Mutating a nanobody against a Bacillota thiamine-binding domain protein

The target was a protein from Bacillota that contains a thiamine-binding protein domain. Its site spanned strands, helices and loops, mixing hydrophobic side chains with charged ones and accessible backbone.

Target sequence: MANAVMAIQVLPEADSTKELLRLVDVAIAEIDAAGMSYEVGAFETTIEGDLDNLMKLLHRIQISVTDSGAPRISNYIKLSYAPAEHILTTDEKLAKYREVNNKNSHQIK

Starting nanobody, numbered sequentially along the chain: EVQLVESGGGVVQPGRSLRLSCAASGFIKVTYMESWVRQAPGKGLEWIGDINVYGFTRYNPSLKSLVTISRDDSTNTLYLQMNSLRAEDTAIYYCAKLAWLDGDLFHLWGKGTLVTVSS

Computed backbone of the complex, before any changes:
């Protein structure tokens, strides 16, 4: 279930632009492998998912990038979390509306 | 230590163009993002735009048609081209660079260069 969005810019310490770009690609590979929906932008990568899974991914990014040769890493992160607005899958939304309709409470928009 | 120095400011007539430059006083291995920001007299800071390590730019929407940010990788110099200058563009213009120095990540800021748009 997606209840969070993380936008991340990974800032590994590097000795050259070429090395920086290689290290950023390590982070992108981890994001891709995580299986959550994501979009790589010009300035940041945005990932949608469950907060717990996003935090696990963030942790793995730190380890993988530094294991790949970055002596230090920093990150700029924008994180939005909405527990009260828990985003349902399409199937979960339909199940919710079927339950409401069975009780004759509301019309589905 | 490493300082950023803006240049190219001065008095310019309305409607004219001006190019500002920003250079570092020392060696910076990699710069992740570079920015221009301005502050009009008595006002807060106003973001102009950024350029990243890939060469992509983004701009304050209110200034997008009037400004262009570029860099020369061979001299490690950041530029701000400003066109059709107006009196409201009178400000101190600052450059900033995001870079690792001595094991720490810094936003480096320049001292600023004054641009006065006046007839």
């Amino acid at each position: 279930m997606a209840n969070a969005v993380m936008a991340i810019q990974v800032l590994p310490e590097a000795d050259s632009t070429k090395e920086l770009l290689r290290l950023v690609d390590v982070a992108i590979a981890e994001i891709d492998a995580a299986g959550m929906s994501y979009e790589v932008g010009a300035f940041e990568t945005t990932i949608e998912g469950d907060l717990d899974n996003l935090m696990k991914l963030l942790h793995r990014i730190q380890i993988s990038v530094t294991d790949s040769g970055a002596p230090r890493i920093s990150n700029y992160i924008k994180l939005s979390y909405a527990p009260a607005e828990h985003i349902l899958t399409t199937d979960e939304k339909l199940a919710k509306y079927r339950e409401v309709n069975n009780k004759n409470s509301h019309q589905i928009k | 230590e490493v300082q950023l120095v803006e240049s190219g400011g001065g008095v310019v007539q309305p409607g004219r163009s001006l190019r500002l430059s920003c250079a570092a006083s020392g060696f910076i291995k990699v710069t992740y993002m570079e920015s221009w920001v301005r502050q009009a007299p008595g006002k807060g800071l106003e973001w102009i735009g950024d350029i990243n390590v890939y060469g992509f730019t983004r701009y304050n929407p209110s200034l997008k048609s009037l400004v262009t940010i570029s860099r020369d990788d061979s001299t490690n110099t950041l530029y701000l081209q400003m066109n059709s200058l107006r009196a409201e563009d009178t400000a101190i213009y600052y450059c900033a660079k995001l870079a690792w120095l001595d094991g720490d990540l810094f936003h480096l800021w320049g001292k600023g260069t004054l641009v006065t748009v006046s007839s």

All structures and changes in binding described here were computed rather than measured.

At the start, the binder's CDR3 lay against the target's strands, with Leu98, Trp100 and Leu105 gathered around target Leu11. CDR2 covered target Ala42 and Phe43 and reached the helix bearing Leu20 and Leu21, while CDR1 met the target between Leu11 and Leu20. Each round added mutations to the working design, the best so far, and was compared with it.

Round 1 introduced Lys29Ala and Glu34Asp in CDR1 and Tyr54Arg in CDR2, which together were expected to raise affinity for the target. Arg54 kept the tyrosine's contact with target Leu21 and added a salt bridge to Asp25, as suits a long aliphatic stem with a charged tip. Ala29 still touched target Asp15 but gave up the lysine's salt bridge, and residue 34 had no lasting contact in either form. The new charge pair may have helped, though no mutation was tested alone. All three were carried forward.

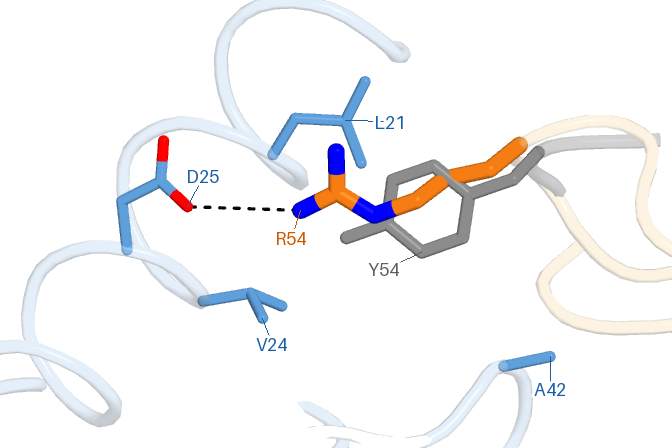
Tyr54Arg, with the old side chain in gray, the new one in orange, and target Leu21, Val24, Asp25 and Ala42 in blue. Throughout, dashed lines are the polar contacts of just the one model drawn; the text follows the consensus of the predictions, so the two can differ.

In round 2, predicted affinity for the variant with Ala29Ile and Asn52Met went down sharply. In CDR2, Asn52 had hydrogen-bonded to the backbone of target Ala42, a role a methionine side chain cannot fill. Met52 stayed against target Phe43, but binder Met33 lost that ring, and Ile29 came away from target Asp15. The missing hydrogen bond was a plausible cause, and both mutations were dropped.

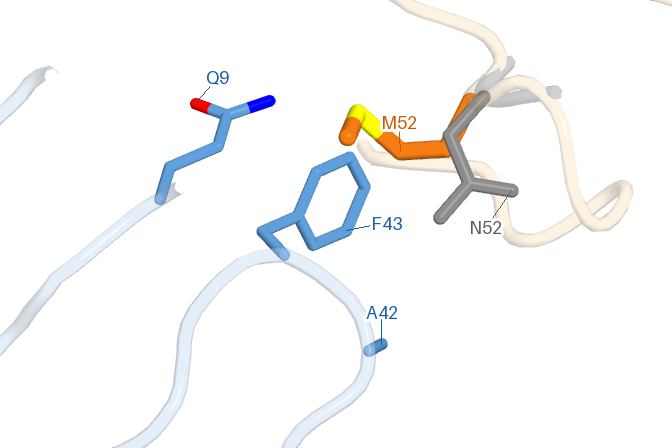
Asn52Met beside target Gln9, Ala42 and Phe43.

When Phe106Arg was introduced into CDR3 in round 3, the modelled complex was tighter. Neither side chain made steady contact with the target, so the gain had no direct explanation at that position. Neighbouring binder Leu105 regained the contact with target Leu11 seen at the start, which suggested an indirect effect on the loop. Arg106 joined the working design.

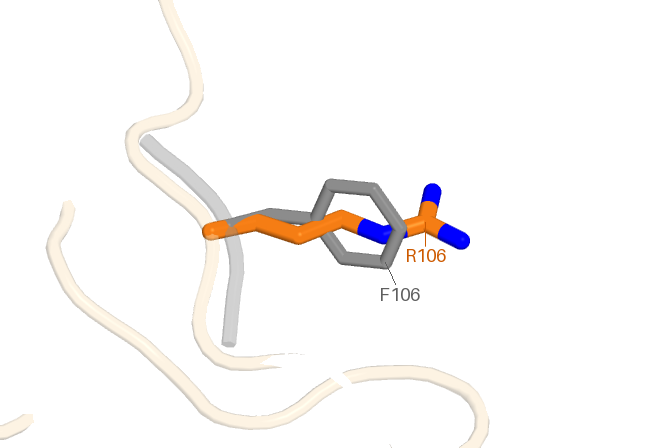
Phe106Arg, with no target residue near enough to be drawn.

In round 4, Leu98Gln and Asp104Gly in CDR3 were predicted to leave the nanobody a weaker binder. Leu98 had rested against target Leu11 and Tyr76, whereas glutamine only grazed those residues and Gln9. Position 104 had no regular contact before or after, and binder His107 gained packing against target Tyr76. A polar amide probably suited this hydrophobic spot less well, although glycine may also have loosened the loop. Neither mutation was kept.

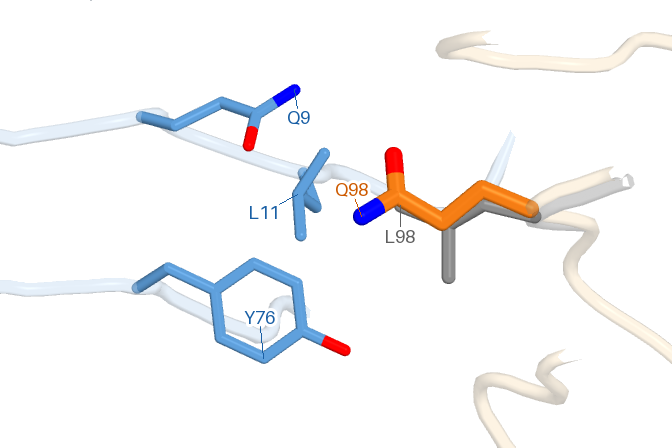
Leu98Gln with target Gln9, Leu11 and Tyr76.

Round 5 paired Leu98Gln with Trp100Phe, a combination expected to lower affinity. Trp100 had hydrogen-bonded to the backbone of target Leu11 and lain against Pro12, Glu13, Arg72, Ile73 and Ser74. Phenylalanine, smaller and lacking the indole NH, reached only target Glu13 and Arg72. This time Gln98 formed a hydrogen bond to target Gln9, and binder His107 again leaned on target Tyr76, but these gains apparently did not cover the losses. The working design was unchanged.

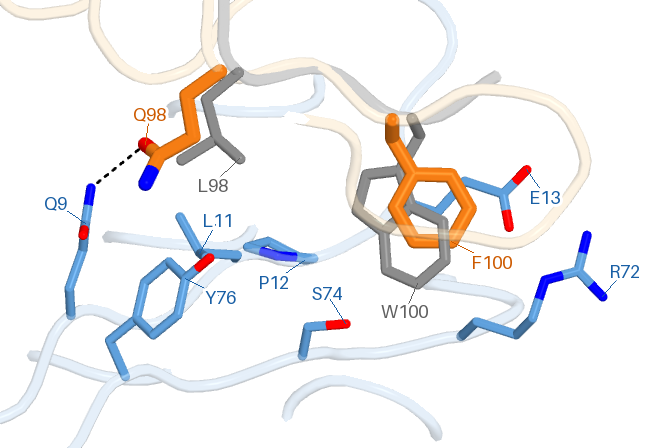
Trp100Phe and Leu98Gln with target Gln9, Leu11, Pro12, Glu13, Arg72, Ser74 and Tyr76.

In round 6, predicted affinity for the variant with Tyr32Asp in CDR1 and His107Gly in CDR3 went down. Tyr32 had touched target Leu11, Pro12 and Leu20 and hydrogen-bonded to the Pro12 backbone, while the short, charged aspartate reached only Leu11. Gly107 lost the histidine's hydrogen bond to target Tyr76, and binder Leu98 slipped off target Leu11. Either mutation could have been responsible, and both were discarded.

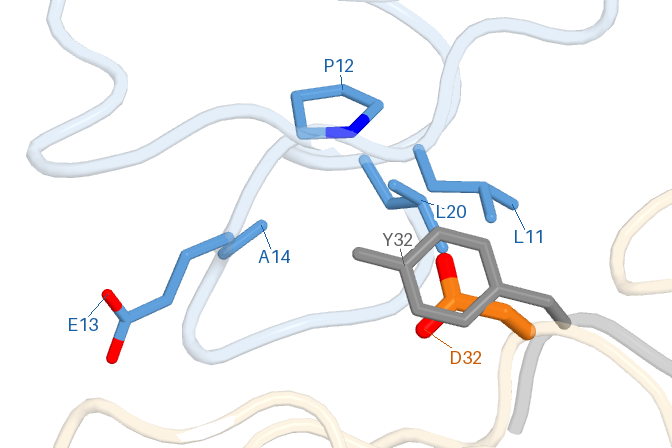
Tyr32Asp with target Leu11, Pro12, Glu13, Ala14 and Leu20.

When Trp100Leu and Leu105Ile were introduced in round 7, the computed complex was weaker. Ile105 preserved the contact with target Leu11, but Leu100 lost the backbone hydrogen bond and touched only target Glu13, making it the likelier cause. Binder Val53 picked up target Leu21, and the backbone of binder Gly103 hydrogen-bonded to target Arg72. The pair was set aside.

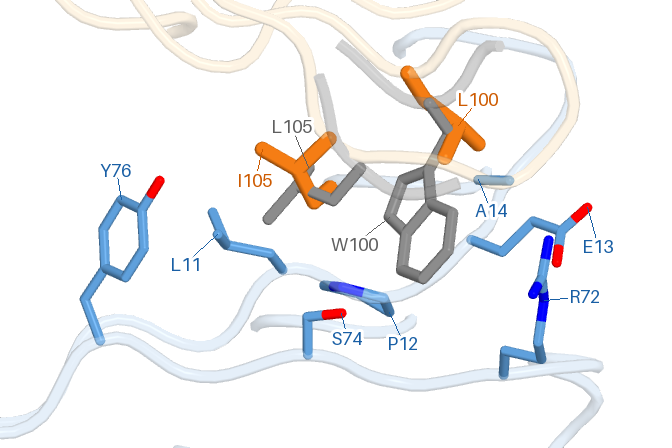
Trp100Leu and Leu105Ile among target residues including Leu11, Glu13, Arg72 and Ser74.

In round 8, Ala29Lys, Asp104Pro and His107Ile were predicted to leave the nanobody a much weaker binder. Where alanine had simply touched target Asp15, Lys29 formed salt bridges with both Glu13 and Asp15. Ile107, however, lost the hydrogen bond to target Tyr76, and position 104, previously out of contact, only brushed target Arg72. Binder Gly103 gained a backbone hydrogen bond to that arginine, and binder Leu105 reached target Ser74. The contacts did not readily explain so large a drop; losing the histidine or straining CDR3 with proline may have contributed. None was retained.

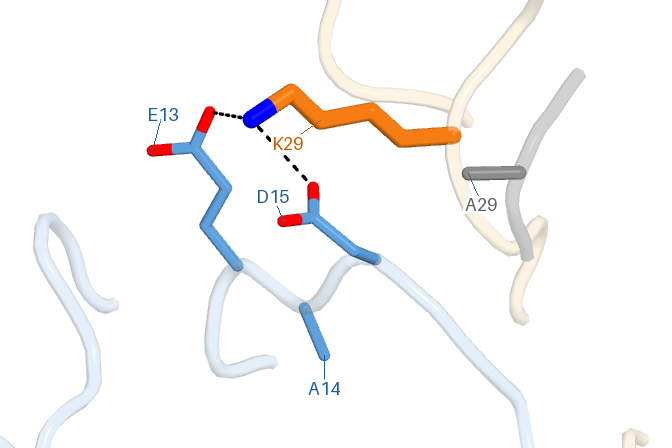
Ala29Lys beside target Glu13, Ala14 and Asp15.

Round 9 placed Gly103Asp and Leu105Lys in CDR3, where they were expected to lower affinity greatly. Gly103 had sat at the fringe of target Glu13 and Arg72, and Leu105 against target Leu11. The variant could not be placed reliably on the target, so its contacts were unknown. Putting a charge against a leucine was one plausible problem. Both mutations were dropped.

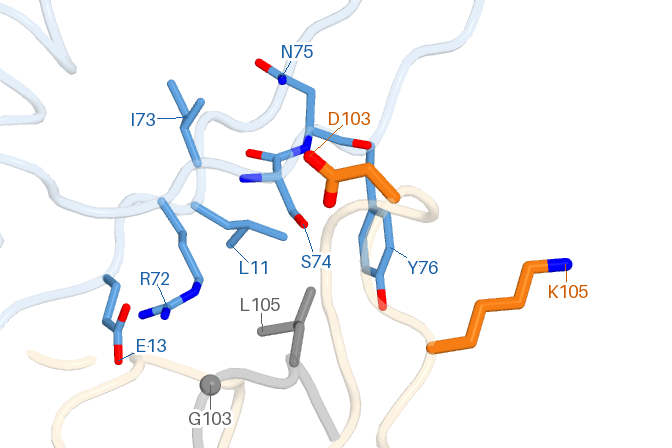
Leu105Lys and Gly103Asp laid onto the earlier design's pose, near target Leu11, Glu13, Arg72, Ser74 and Tyr76.

In round 10, predicted affinity for the Leu105Arg variant went down steeply. Again no dependable binding arrangement emerged, this time after a single mutation. The likely reading was that the space beside target Leu11 suited a hydrophobic side chain and could not accommodate a long, charged one, which is costly to strip of water. Leu105 stayed in the working design.

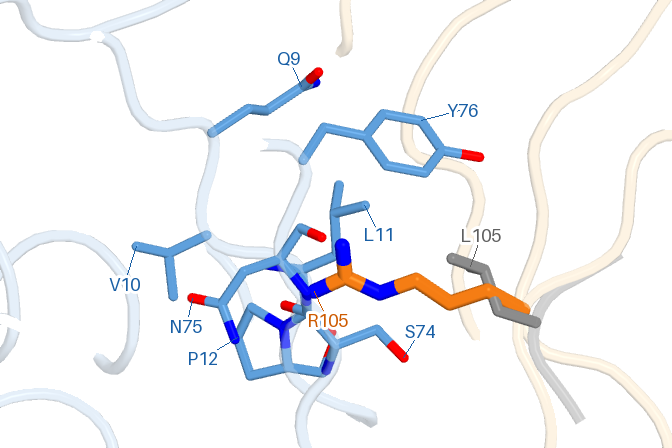
Leu105Arg laid onto the earlier design's pose, near target Gln9, Leu11, Ser74 and Tyr76.

When Arg54Phe and Arg58Met were introduced into CDR2 in round 11, the modelled complex was weaker. Like the arginines before them, Phe54 touched target Leu21 and Met58 touched target Phe43. The salt bridge from Arg54 to target Asp25 was no longer evident in the working design, so its loss could not be blamed. Elsewhere, binder Val53 lost target Thr17 and binder Leu98 lost target Leu11, perhaps reflecting a shift in how the nanobody sat. Both arginines were kept.

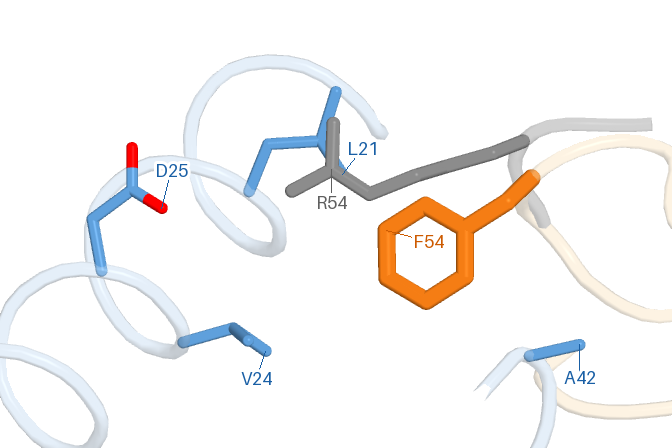
Arg54Phe with target Leu21, Val24, Asp25 and Ala42.

In round 12, Ala29Phe, Asp50Tyr and Gly103Tyr, one in each CDR, were predicted to make the nanobody a far weaker binder. Ala29 had rested on target Asp15, while Asp50 had only skimmed target Phe43, and Gly103 target Glu13 and Arg72. The variant's position was too uncertain for new contacts to be read. Aromatic rings in place of small residues may have crowded the interface, and none was adopted.

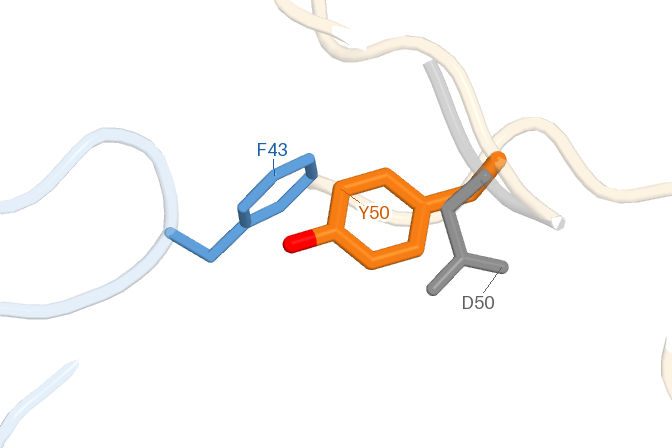
Asp50Tyr laid onto the earlier design's pose, beside target Phe43.

Round 13 combined Trp100Val and Leu105Tyr, which were expected to lower affinity substantially. Tyr105 kept the leucine's contact with target Leu11, added Ser74, and hydrogen-bonded to the target backbone at Leu11 and Glu13. Of the tryptophan's partners, Val100 retained only target Glu13. Binder Gly103 gained a backbone hydrogen bond to target Arg72, and binder Ala29 lost target Asp15. Even a well-connected tyrosine seemed unable to stand in for the indole, and the working design stood.

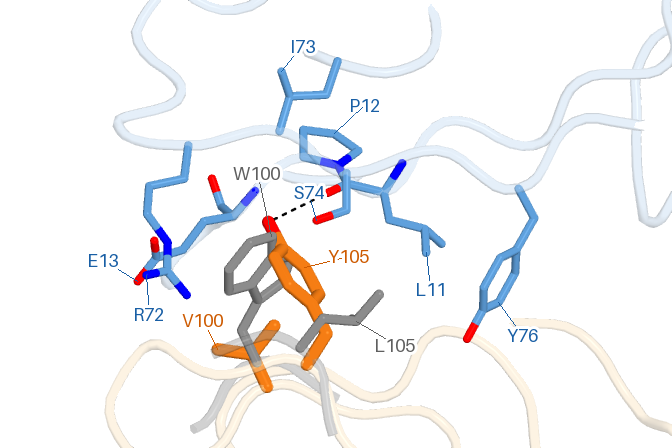
Leu105Tyr and Trp100Val among target residues including Leu11, Pro12, Glu13, Arg72 and Ser74.

In round 14, predicted affinity for the variant with Tyr32Met in CDR1 and Ile51Met in CDR2 went up. Met32 stayed against target Leu11 and Leu20 but gave up both the packing and the hydrogen bond at Pro12. Residue 51 made only glancing contact with target Phe43 in either form. No new contact explained the gain, though flexible, nonpolar methionine may have fitted the target's leucines better than tyrosine or aspartate had. Both mutations were carried forward, with their separate effects unknown.

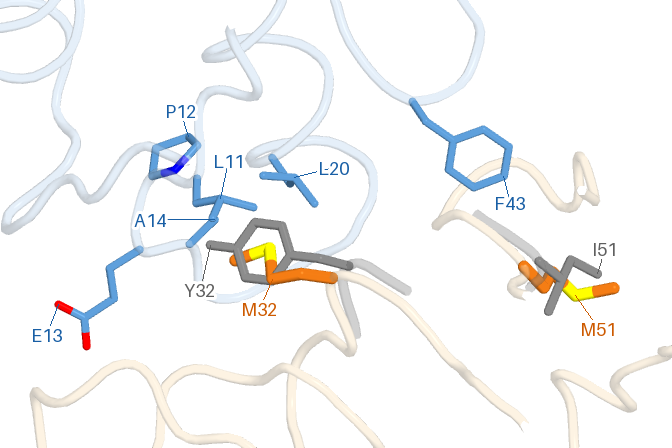
Tyr32Met and Ile51Met among target residues including Leu11, Pro12, Leu20 and Phe43.

When Arg54Met, Phe56Met and Trp100Asn were introduced in round 15, the computed complex was much weaker. Arg54 had touched target Leu21, and Phe56 target Ala42. Trp100, besides its broad packing, had by now been hydrogen-bonding to the target backbone at both Leu11 and Pro12. The variant gave no trustworthy bound structure. Earlier rounds pointed to the missing tryptophan, but the CDR2 mutations could have added to the loss. All were discarded.

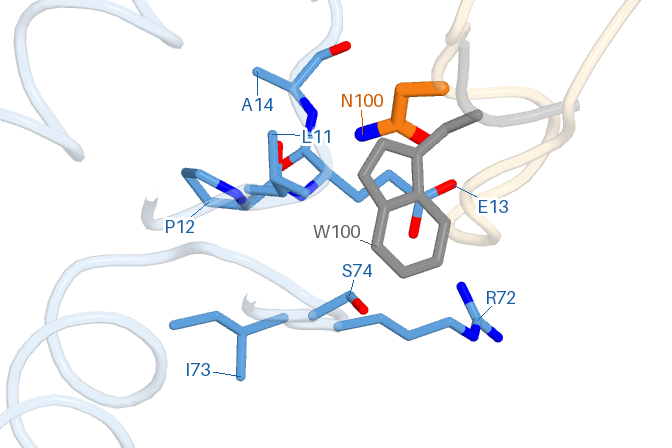
Trp100Asn laid onto the earlier design's pose, near target Leu11, Pro12, Glu13, Arg72, Ile73 and Ser74.

In round 16, Met33Phe in CDR1 with Arg54Lys and Thr57Ser in CDR2 was predicted to leave the nanobody a weaker binder. Met33 had lain against target Phe43, whereas Phe33 met target Tyr76 instead. Lys54 kept the contact with target Leu21, and residue 57 remained at the very edge of target Phe43. The change of partner at position 33 was the most visible candidate for the loss. None of the three was kept.

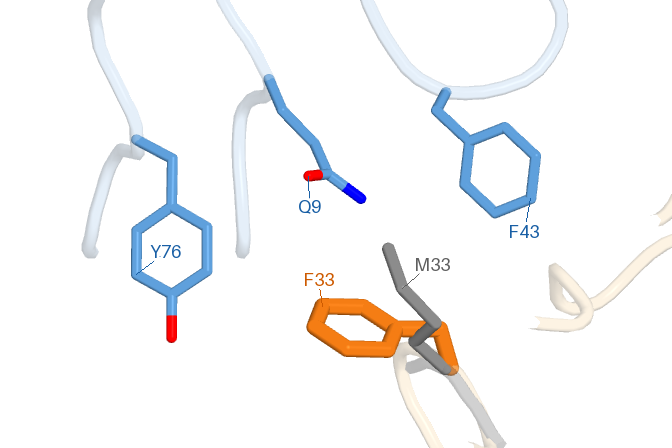
Met33Phe with target Gln9, Phe43 and Tyr76.

The best design overall was the one from round 14, carrying Lys29Ala, Tyr32Met, Glu34Asp, Ile51Met, Tyr54Arg and Phe106Arg. Its predicted binding was far better than that of the starting nanobody, and its interface was modelled with confidence.

Final sequence: EVQLVESGGGVVQPGRSLRLSCAASGFIAVTMMDSWVRQAPGKGLEWIGDMNVRGFTRYNPSLKSLVTISRDDSTNTLYLQMNSLRAEDTAIYYCAKLAWLDGDLRHLWGKGTLVTVSS

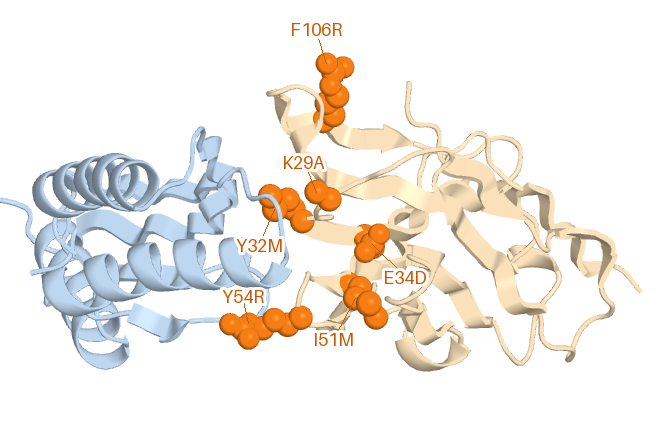
The whole final complex, with the target in pale blue, the binder in pale orange, and side chains that differ from the start as orange spheres.

Taken together, the predictions favored hydrophobic cover for target Leu11, supplied by binder Leu98, Leu105 and Met32, with binder Val30 and Val53 extending it to target Thr17 and Leu20. They favored tryptophan at binder position 100, whose broad ring and backbone hydrogen bonding no replacement matched, although it was never mutated alone. Hydrogen-bonding side chains appeared to suit binder positions 52 and 107, with asparagine facing the target's Ala42 backbone and histidine its Tyr76. The preferred design also set Met33, Asp50 and Arg58 around target Phe43 and Arg54 on target Leu21, and it benefited from Arg106 outside the direct interface.

The predictions argued against a long, positively charged side chain at binder position 105. Less certainly, since these mutations came in combinations, they disfavored smaller residues at 100, polar or charged replacements at 98 and 32, loss of the hydrogen bonds at 52 and 107, and aromatic rings in place of small residues. Extra salt bridges or hydrogen bonds did not rescue predicted affinity in variants that had lost Trp100 or His107.